Designing a minibinder against a fungal CENP-V/GFA domain

The target is a CENP-V/GFA domain-containing protein from Pleosporales.

Target sequence: MADTKVYDGVCHCGNVKYRIRLALPPQMDSDPGTKAKVTRIYKCNCTTCLKLNMFHTRPAEPENDFIVTSPSTIEELGIYNAFGGKNNWYFCKNCGVQCFGIGAEWVQEELDVNKWAGKEGGAEKFQKVWKTKALDILGPDGNPVHYVSANAVTIEGVDLIEWHDKKWVYYVNNRHGEKGSSRESARYGEPHAGGCY

Starting binder: GDYGENLEGLKEDLEELAEELIEIKEKSPEEFEKAKIRVKNMIRFWHEMVGPSLEELEEIKELYAKLGDESIENVFEEVIEEVQ

Computed backbone of the complex, before any changes:
Amino acid sequence: MADTKVYDGVCHCGNVKYRIRLALPPQMDSDPGTKAKVTRIYKCNCTTCLKLNMFHTRPAEPENDFIVTSPSTIEELGIYNAFGGKNNWYFCKNCGVQCFGIGAEWVQEELDVNKWAGKEGGAEKFQKVWKTKALDILGPDGNPVHYVSANAVTIEGVDLIEWHDKKWVYYVNNRHGEKGSSRESARYGEPHAGGCY
Amino acid sequence: GDYGENLEGLKEDLEELAEELIEIKEKSPEEFEKAKIRVKNMIRFWHEMVGPSLEELEEIKELYAKLGDESIENVFEEVIEEVQ
């Protein structure tokens, strides 16, 4: 039975801050990563993900489950457009930590960040935050593209050892030029060659 | 739905799928129609999320031309027009 909690995300120096809702444990399927609206925890061995050291944590409902609270403008983030399109990798300009990858539209909203975090009886704290919205394009499966991936090492309070021990992490073989690399290579708890463990 | 992190290898996936679709079309028209929908989405997705060059688009389009499927060719033409 999944339980949804709010986690703080932060780079090393504190300049980049976000919040993410995660429903854990993730739904375990025979075809990892094929269901919509479920938490996905995975590692990809493509050269981009390997060199960025991305430990992917994708929230179940990214429009409702992910907000950036610092910095105040997206342009203050380090931005790496690896593919020339609408997917960007964001890092802290001060400490260099790769924080999240976004293939979505940014939308600014003012909201009570303490209420968003579920802090009952706490003081109100209204703040402008950045949220994401699906792109007006379809992915290969016919669903609107809404890519939000937080780097797990920037998420406070998660038990990464538990994630590995419980085999919640799936591994995808996306090495460039390798026959058989594909989404269908995804498997729980079994790394592929050339990836980062 | 499954949108993966296979942006880096998407061109190669489309190349492999072109070969597979030739066989699928011969063996199962029903499965071909399903695969065709996914391929058209993949082409548009490739354009939007990666931004292949005109040369890359023409290269892959030529592979898919062997199928003789007008709807797939129309998607390539649409995307190529947007690049130019």
């Amino acid at each position: 039975m999944a339980d949804t909690k709010v986690y703080d995300g932060v780079c090393h120096c504190g300049n980049v801050k976000y919040r993410i809702r995660l429903a854990l444990p993730p739904q375990m399927d025979s075809d990892p990563g094929t269901k919509a609206k479920v938490t996905r925890i995975y590692k990809c061995n493509c050269t981009t993900c390997l060199k960025l050291n991305m430990f992917h944590t994708r929230p179940a409902e990214p429009e409702n489950d992910f907000i950036v609270t610092s910095p105040s403008t997206i342009e203050e983030l380090g931005i790496y457009n690896a593919f020339g399109g609408k997917n960007n990798w964001y890092f802290c300009k001060n400490c260099g930590v790769q924080c999240f990858g976004i293939g979505a539209e940014w939308v600014q909203e003012e909201l009570d960040v303490n209420k968003w975090a579920g802090k009952e009886g706490g003081a109100e704290k209204f703040q402008k935050v950045w949220k994401t919205k699906a792109l007006d394009i379809l992915g290969p499966d016919g669903n609107p593209v809404h890519y939000v991936s937080a780097n797990a090492v920037t998420i406070e309070g998660v038990d990464l050892i538990e994630w590995h021990d419980k085999k919640w992490v799936y591994y995808v073989n996306n090495r460039h030029g390798e026959k058989g690399s594909s989404r269908e290579s995804a498997r729980y708890g079994e790394p592929h060659a050339g990836g980062c463990y | 739905g499954d949108y993966g992190e296979n942006l880096e290898g998407l061109k190669e996936d489309l190349e492999e799928l072109a070969e597979e679709l030739i066989e699928i079309k011969e063996k199962s028209p029903e499965e071909f129609e399903k695969a065709k929908i996914r391929v058209k989405n993949m082409i548009r997705f490739w354009h939007e999320m990666v931004g292949p060059s005109l040369e890359e688009l023409e290269e892959i389009k030529e592979l898919y031309a062997k199928l003789g499927d007008e709807s797939i060719e129309n998607v390539f033409e649409e995307v190529i027009e947007e690049v130019q």

All structures and binding effects here are computed, and none is measured.

Problem. The template, meaning the best binder so far, receives D2Y/E5Y/E48W/M49Y. In its N-terminal loop, D2 touches target G33, and E5 touches Y42 and C44. In helix 2, E48 forms a salt bridge with target K86, and M49 nestles among K86, N87, L135 and V145. Is predicted binding unaffected?

Solution. No, it drops, and the template stays. Binder W48 keeps a backbone hydrogen bond to target K86 but loses the salt bridge, while Y5 turns toward P140 and Y49 leaves L135. Any of these could contribute.

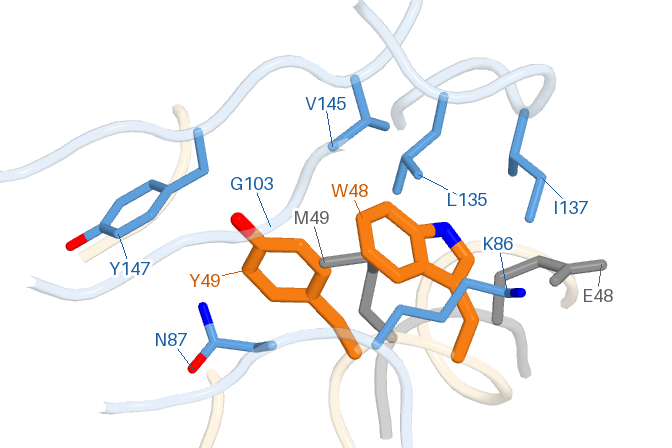
M49Y and E48W near target K86, N87 and V145, with old side chains gray, new ones orange and target residues blue. Dashes in these pictures mark polar contacts in a single prediction; the description keeps to bonds found in a majority of the models.

Problem. Binder E12, in helix 1, grazes target H176. In helix 2, N41 rests on target P140, and F45 covers G139, P140 and V145. Would E12Y/N41P/F45M be expected to bind less well than the template?

Solution. Yes, less well. Binder Y12 gains a hydrogen bond to target H176, but M45 reaches only P140. Lost aromatic coverage or proline straining the helix may be responsible.

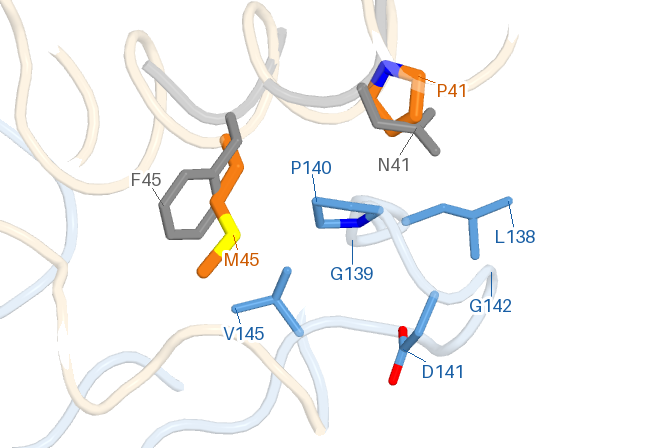
F45M and N41P beside target G139, P140 and V145.

Problem. Binder loop residue E5 lies against target strand residues Y42 and C44. Is predicted binding lower or higher after E5D?

Solution. Essentially the same, so the template stays. The shorter acid hydrogen-bonds to target Y42 but leaves C44, apparently an even trade.

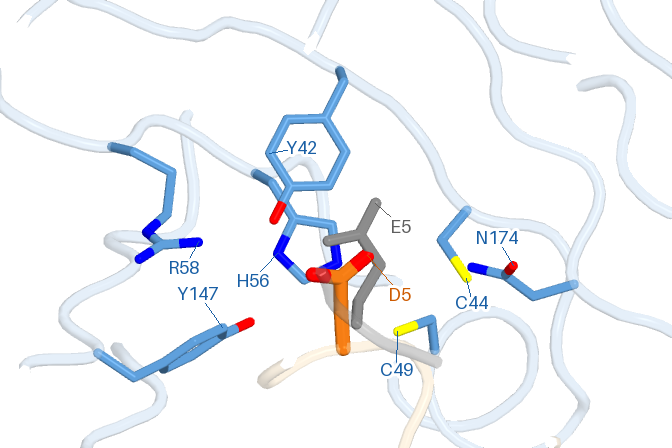
E5D near target Y42 and C44.

Problem. Binder D2, in the loop, touches target G33. Is D2H predicted to be harmful or helpful?

Solution. Very harmful, apparently, and the mutant cannot be placed reliably on the target. The negative charge may matter, but the one contact does not explain so large a loss.

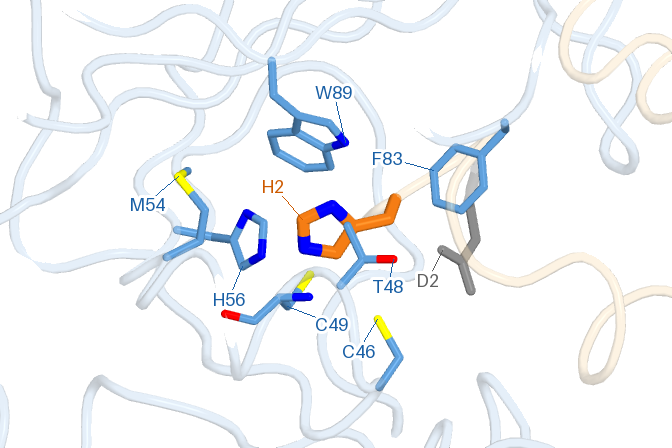
D2H, laid onto the template's pose, with target C46, T48 and F83.

Problem. Binder N41, in helix 2, leans on target P140. Determine whether predicted binding rises after N41D.

Solution. No, it falls. Binder D41 touches target L138 instead, and R38 also loses P140. A charge may be poorly suited to this largely nonpolar stretch.

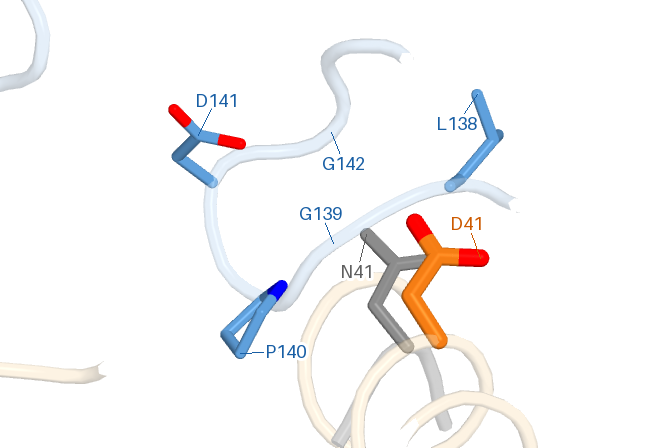
N41D beside target L138 and P140.

Problem. Binder loop residue G4 just reaches target Y147. In helix 2, R38 contacts target P140, and V50 skims F83, G84 and G85. Does G4M/R38Y/V50A weaken or strengthen the modelled association?

Solution. It strengthens it, and this mutant becomes the template. Binder M4 settles against target V145 and Y147, Y38 keeps P140, and the pose shifts, letting Y3 hydrogen-bond to D141. Added hydrophobic contact plausibly helps, though the substitutions are not separated here.

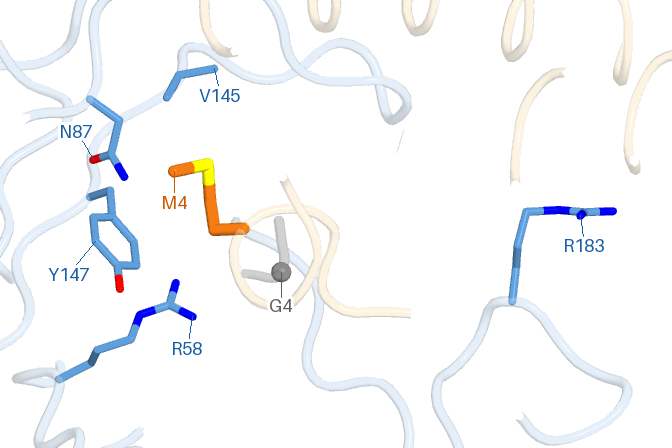
G4M near target V145 and Y147.

Problem. In the binder's loop, E5 now forms a salt bridge with target R187 and hydrogen bonds with Y170 and N174, while E8 hydrogen-bonds to T47 and T48. In helix 2, E48 pairs with target K86, and A50 brushes F83 and G85. Does E5S/E8R/E48D/A50G leave predicted binding unaffected?

Solution. No, it drops sharply, and no dependable pose emerges. Removing one acid, reversing another's charge and shortening a third probably disrupts several polar anchors at once.

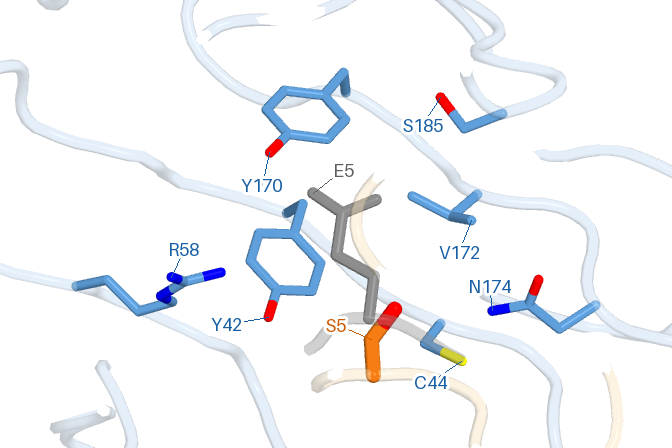
E5S, overlaid on the template's pose, near target Y42, Y170 and N174.

Problem. Binder M42, in helix 2, sits against target P140. Would M42F bind less well in the model?

Solution. No, it would bind better, and it becomes the template. The partner is still target P140, but a flat aromatic ring likely fits against proline better than a flexible methionine does.

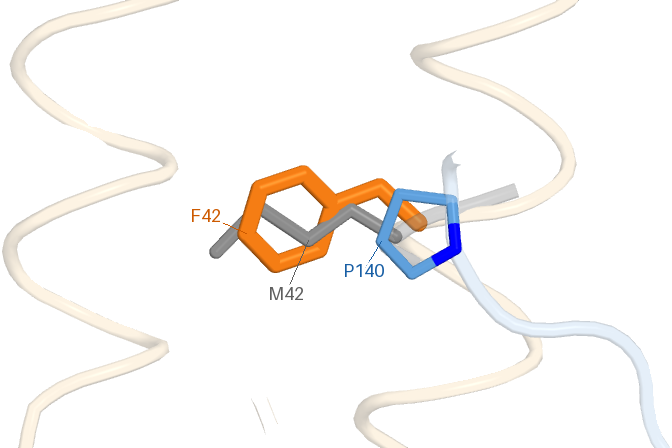
M42F against target P140.

Problem. Binder A18 in helix 1 and K34 in helix 2 have no lasting target contact. Y38 rests on target P140, and A50 brushes F83 and G85. Is computed binding lower or higher after A18P/K34E/Y38K/A50V?

Solution. Lower, so the template stays. Binder K38 only grazes target P140, while V50 presses on F83. P18 and E34 remain off the interface, though the proline could destabilize helix 1.

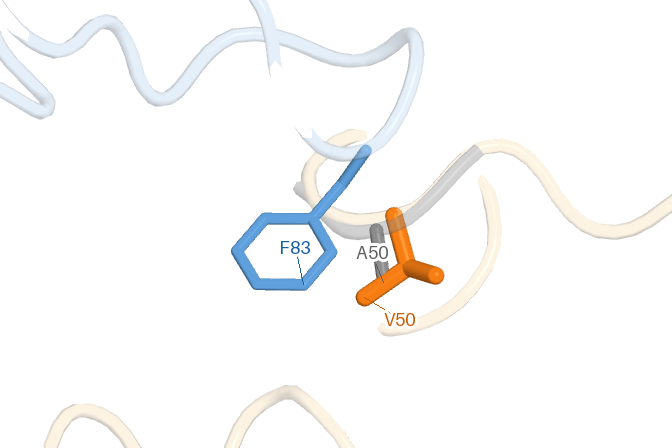
A50V beside target F83.

Problem. The binder's terminal G1 skims target G33, T34 and R183. E5 contacts target Y42, Y170 and N174, and E48 pairs with K86. Is G1S/E5Y/E48D harmful or helpful to predicted binding?

Solution. Harmful, apparently. The pose shifts, binder S1 and Y5 make only faint contacts, and D48 loses the salt bridge to target K86, perhaps through shorter reach. Binder D2 also loses a salt bridge it had formed with target R40.

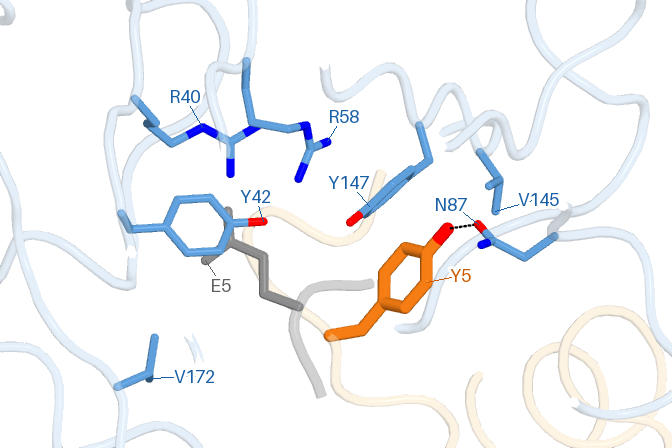
E5Y near target Y42, V145 and Y147.

Problem. Binder E5 hydrogen-bonds to target Y170 and N174, and Y38 lies on P140. D13 in helix 1 and V39 in helix 2 have no steady partner. Determine whether predicted binding rises after E5D/D13E/Y38K/V39A.

Solution. Yes, it rises, giving a new template. Binder D5 hydrogen-bonds to target Y42 and Y147 and keeps its backbone bond to N174. E13 grazes target S182 and R183, A39 touches nothing, and K38 holds P140 despite the like charge of nearby R183. The paired tyrosine bonds may help, but E5D alone was neutral earlier, so the credit stays with the group.

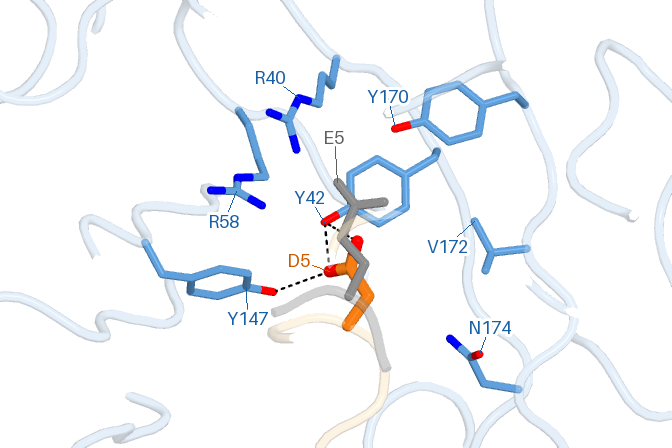
E5D among target Y42, Y147 and N174.

Problem. In the binder's loop, L7 contacts target F83 and N87, and E8 hydrogen-bonds to the side chains and backbone of T47 and T48. N41 rests on target P140. Does L7Q/E8H/N41F weaken or strengthen the predicted association?

Solution. It weakens it greatly. Binder H8 still touches target C46 and F83 but loses the threonine bonds. Q7 trades F83 for a hydrogen bond to N87, and F41 moves to L138 and G142. Losing the carboxylate's network is a plausible cause, though it is not isolated.

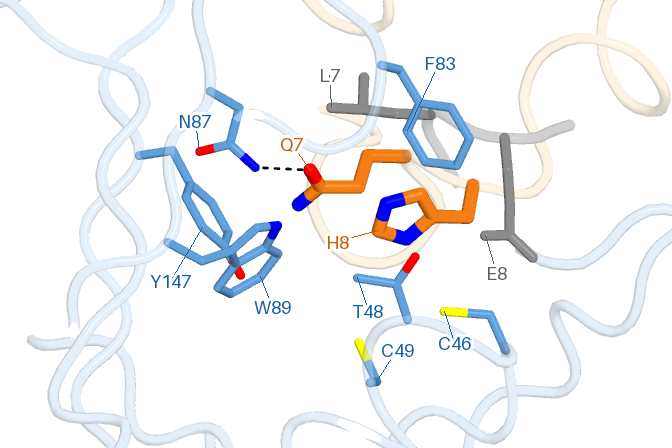
E8H and L7Q near target T48, F83 and N87.

Problem. Binder loop residue M4 fits among target N87, V145 and Y147. Is it true that M4Y leaves modelled binding unaffected?

Solution. No, it drops. Tyrosine keeps target V145 and Y147 but loses N87, suggesting that a rigid ring fits this space less well.

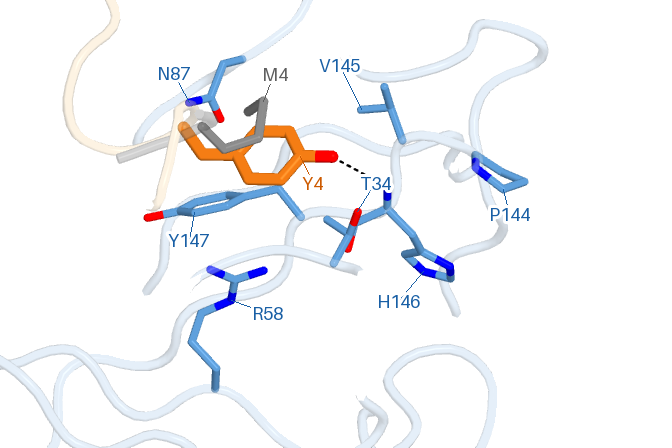
M4Y near target N87, V145 and Y147.

Problem. Binder A50, in helix 2, lightly touches target F83 and G85. Would A50I be expected to bind less well?

Solution. Yes, less well, even though isoleucine makes fuller contact with target F83. A branched side chain may crowd this spot, consistent with the earlier mutant containing A50V.

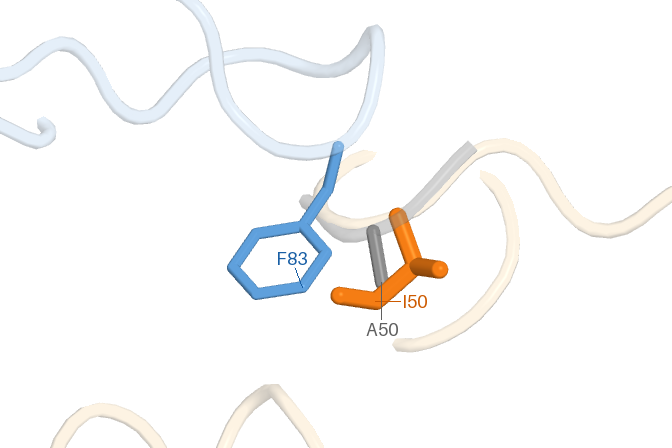
A50I beside target F83.

Problem. Binder F42, in helix 2, lies on target P140. Is predicted binding lower or higher after F42E?

Solution. Far lower. Glutamate still reaches target P140, but binder M4 loses V145. Placing a charge against the nonpolar proline ring is probably costly.

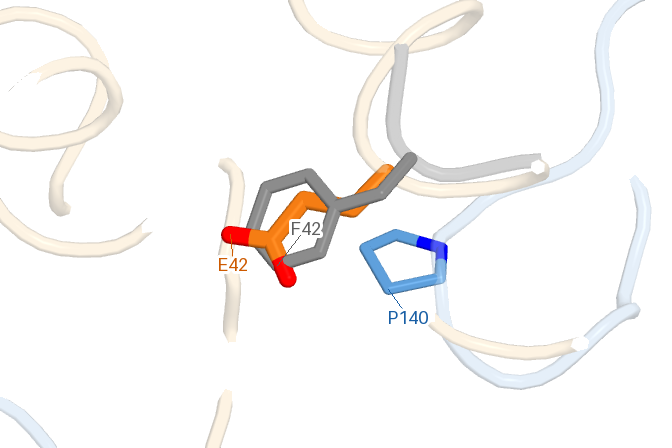
F42E against target P140.

Problem. Binder M4 fills the space by target N87, V145 and Y147. Is M4G harmful or helpful in the prediction?

Solution. Harmful, apparently, so the template stays. Glycine makes a backbone hydrogen bond to target N87 but gives up V145 and Y147, which supports a role for methionine's hydrophobic contacts.

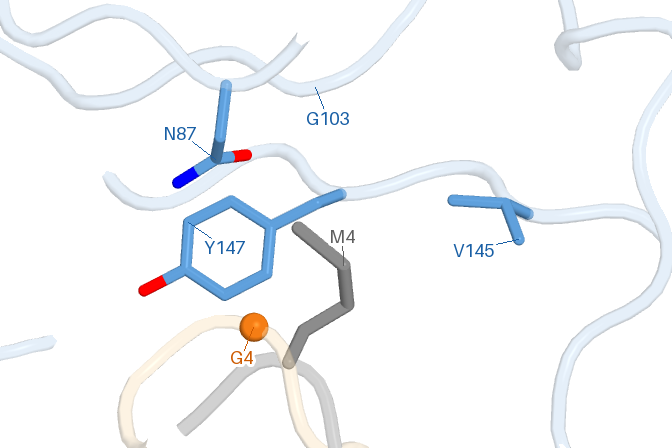
M4G near target N87, V145 and Y147.

The best design carries G4M/E5D/D13E/R38K/V39A/M42F/V50A. It is predicted to bind far better than the starting binder, with a confidently modelled interface.

Final binder: GDYMDNLEGLKEELEELAEELIEIKEKSPEEFEKAKIKAKNFIRFWHEMAGPSLEELEEIKELYAKLGDESIENVFEEVIEEVQ

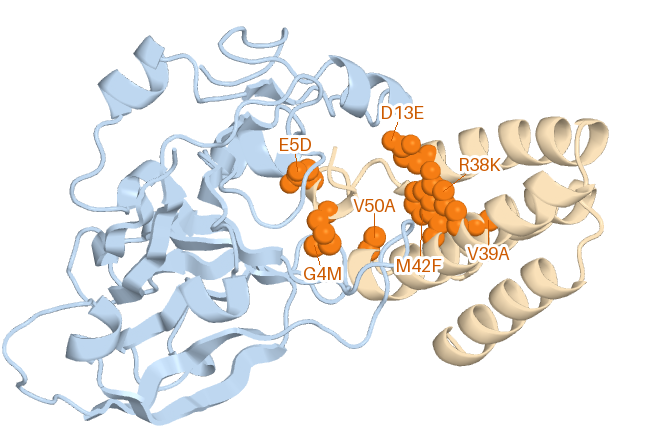
The final complex, with the target pale blue, the binder pale orange and changed side chains as orange spheres.

In the binder's N-terminal loop, the predictions favor a mix of acids and hydrophobic side chains. D2 ends up paired with target R40 and R58, an acid at position 5 meets Y42, and E8 hydrogen-bonds to T47 and T48. Flexible M4 suits target V145 and Y147 better than glycine or tyrosine, and L7 covers F83.

In helix 2, they favor aromatic F42 and F45 against target P140, neutral N41 beside them, M49 against L135 and V145, E48 reaching K86, and a small alanine at position 50. Support for L7, E8, F45, E48 and M49 comes only from their contacts and from combined substitutions. The predictions argue against histidine at binder position 2, acids at 41 or 42, bulk at 50 and, less certainly, proline within either helix.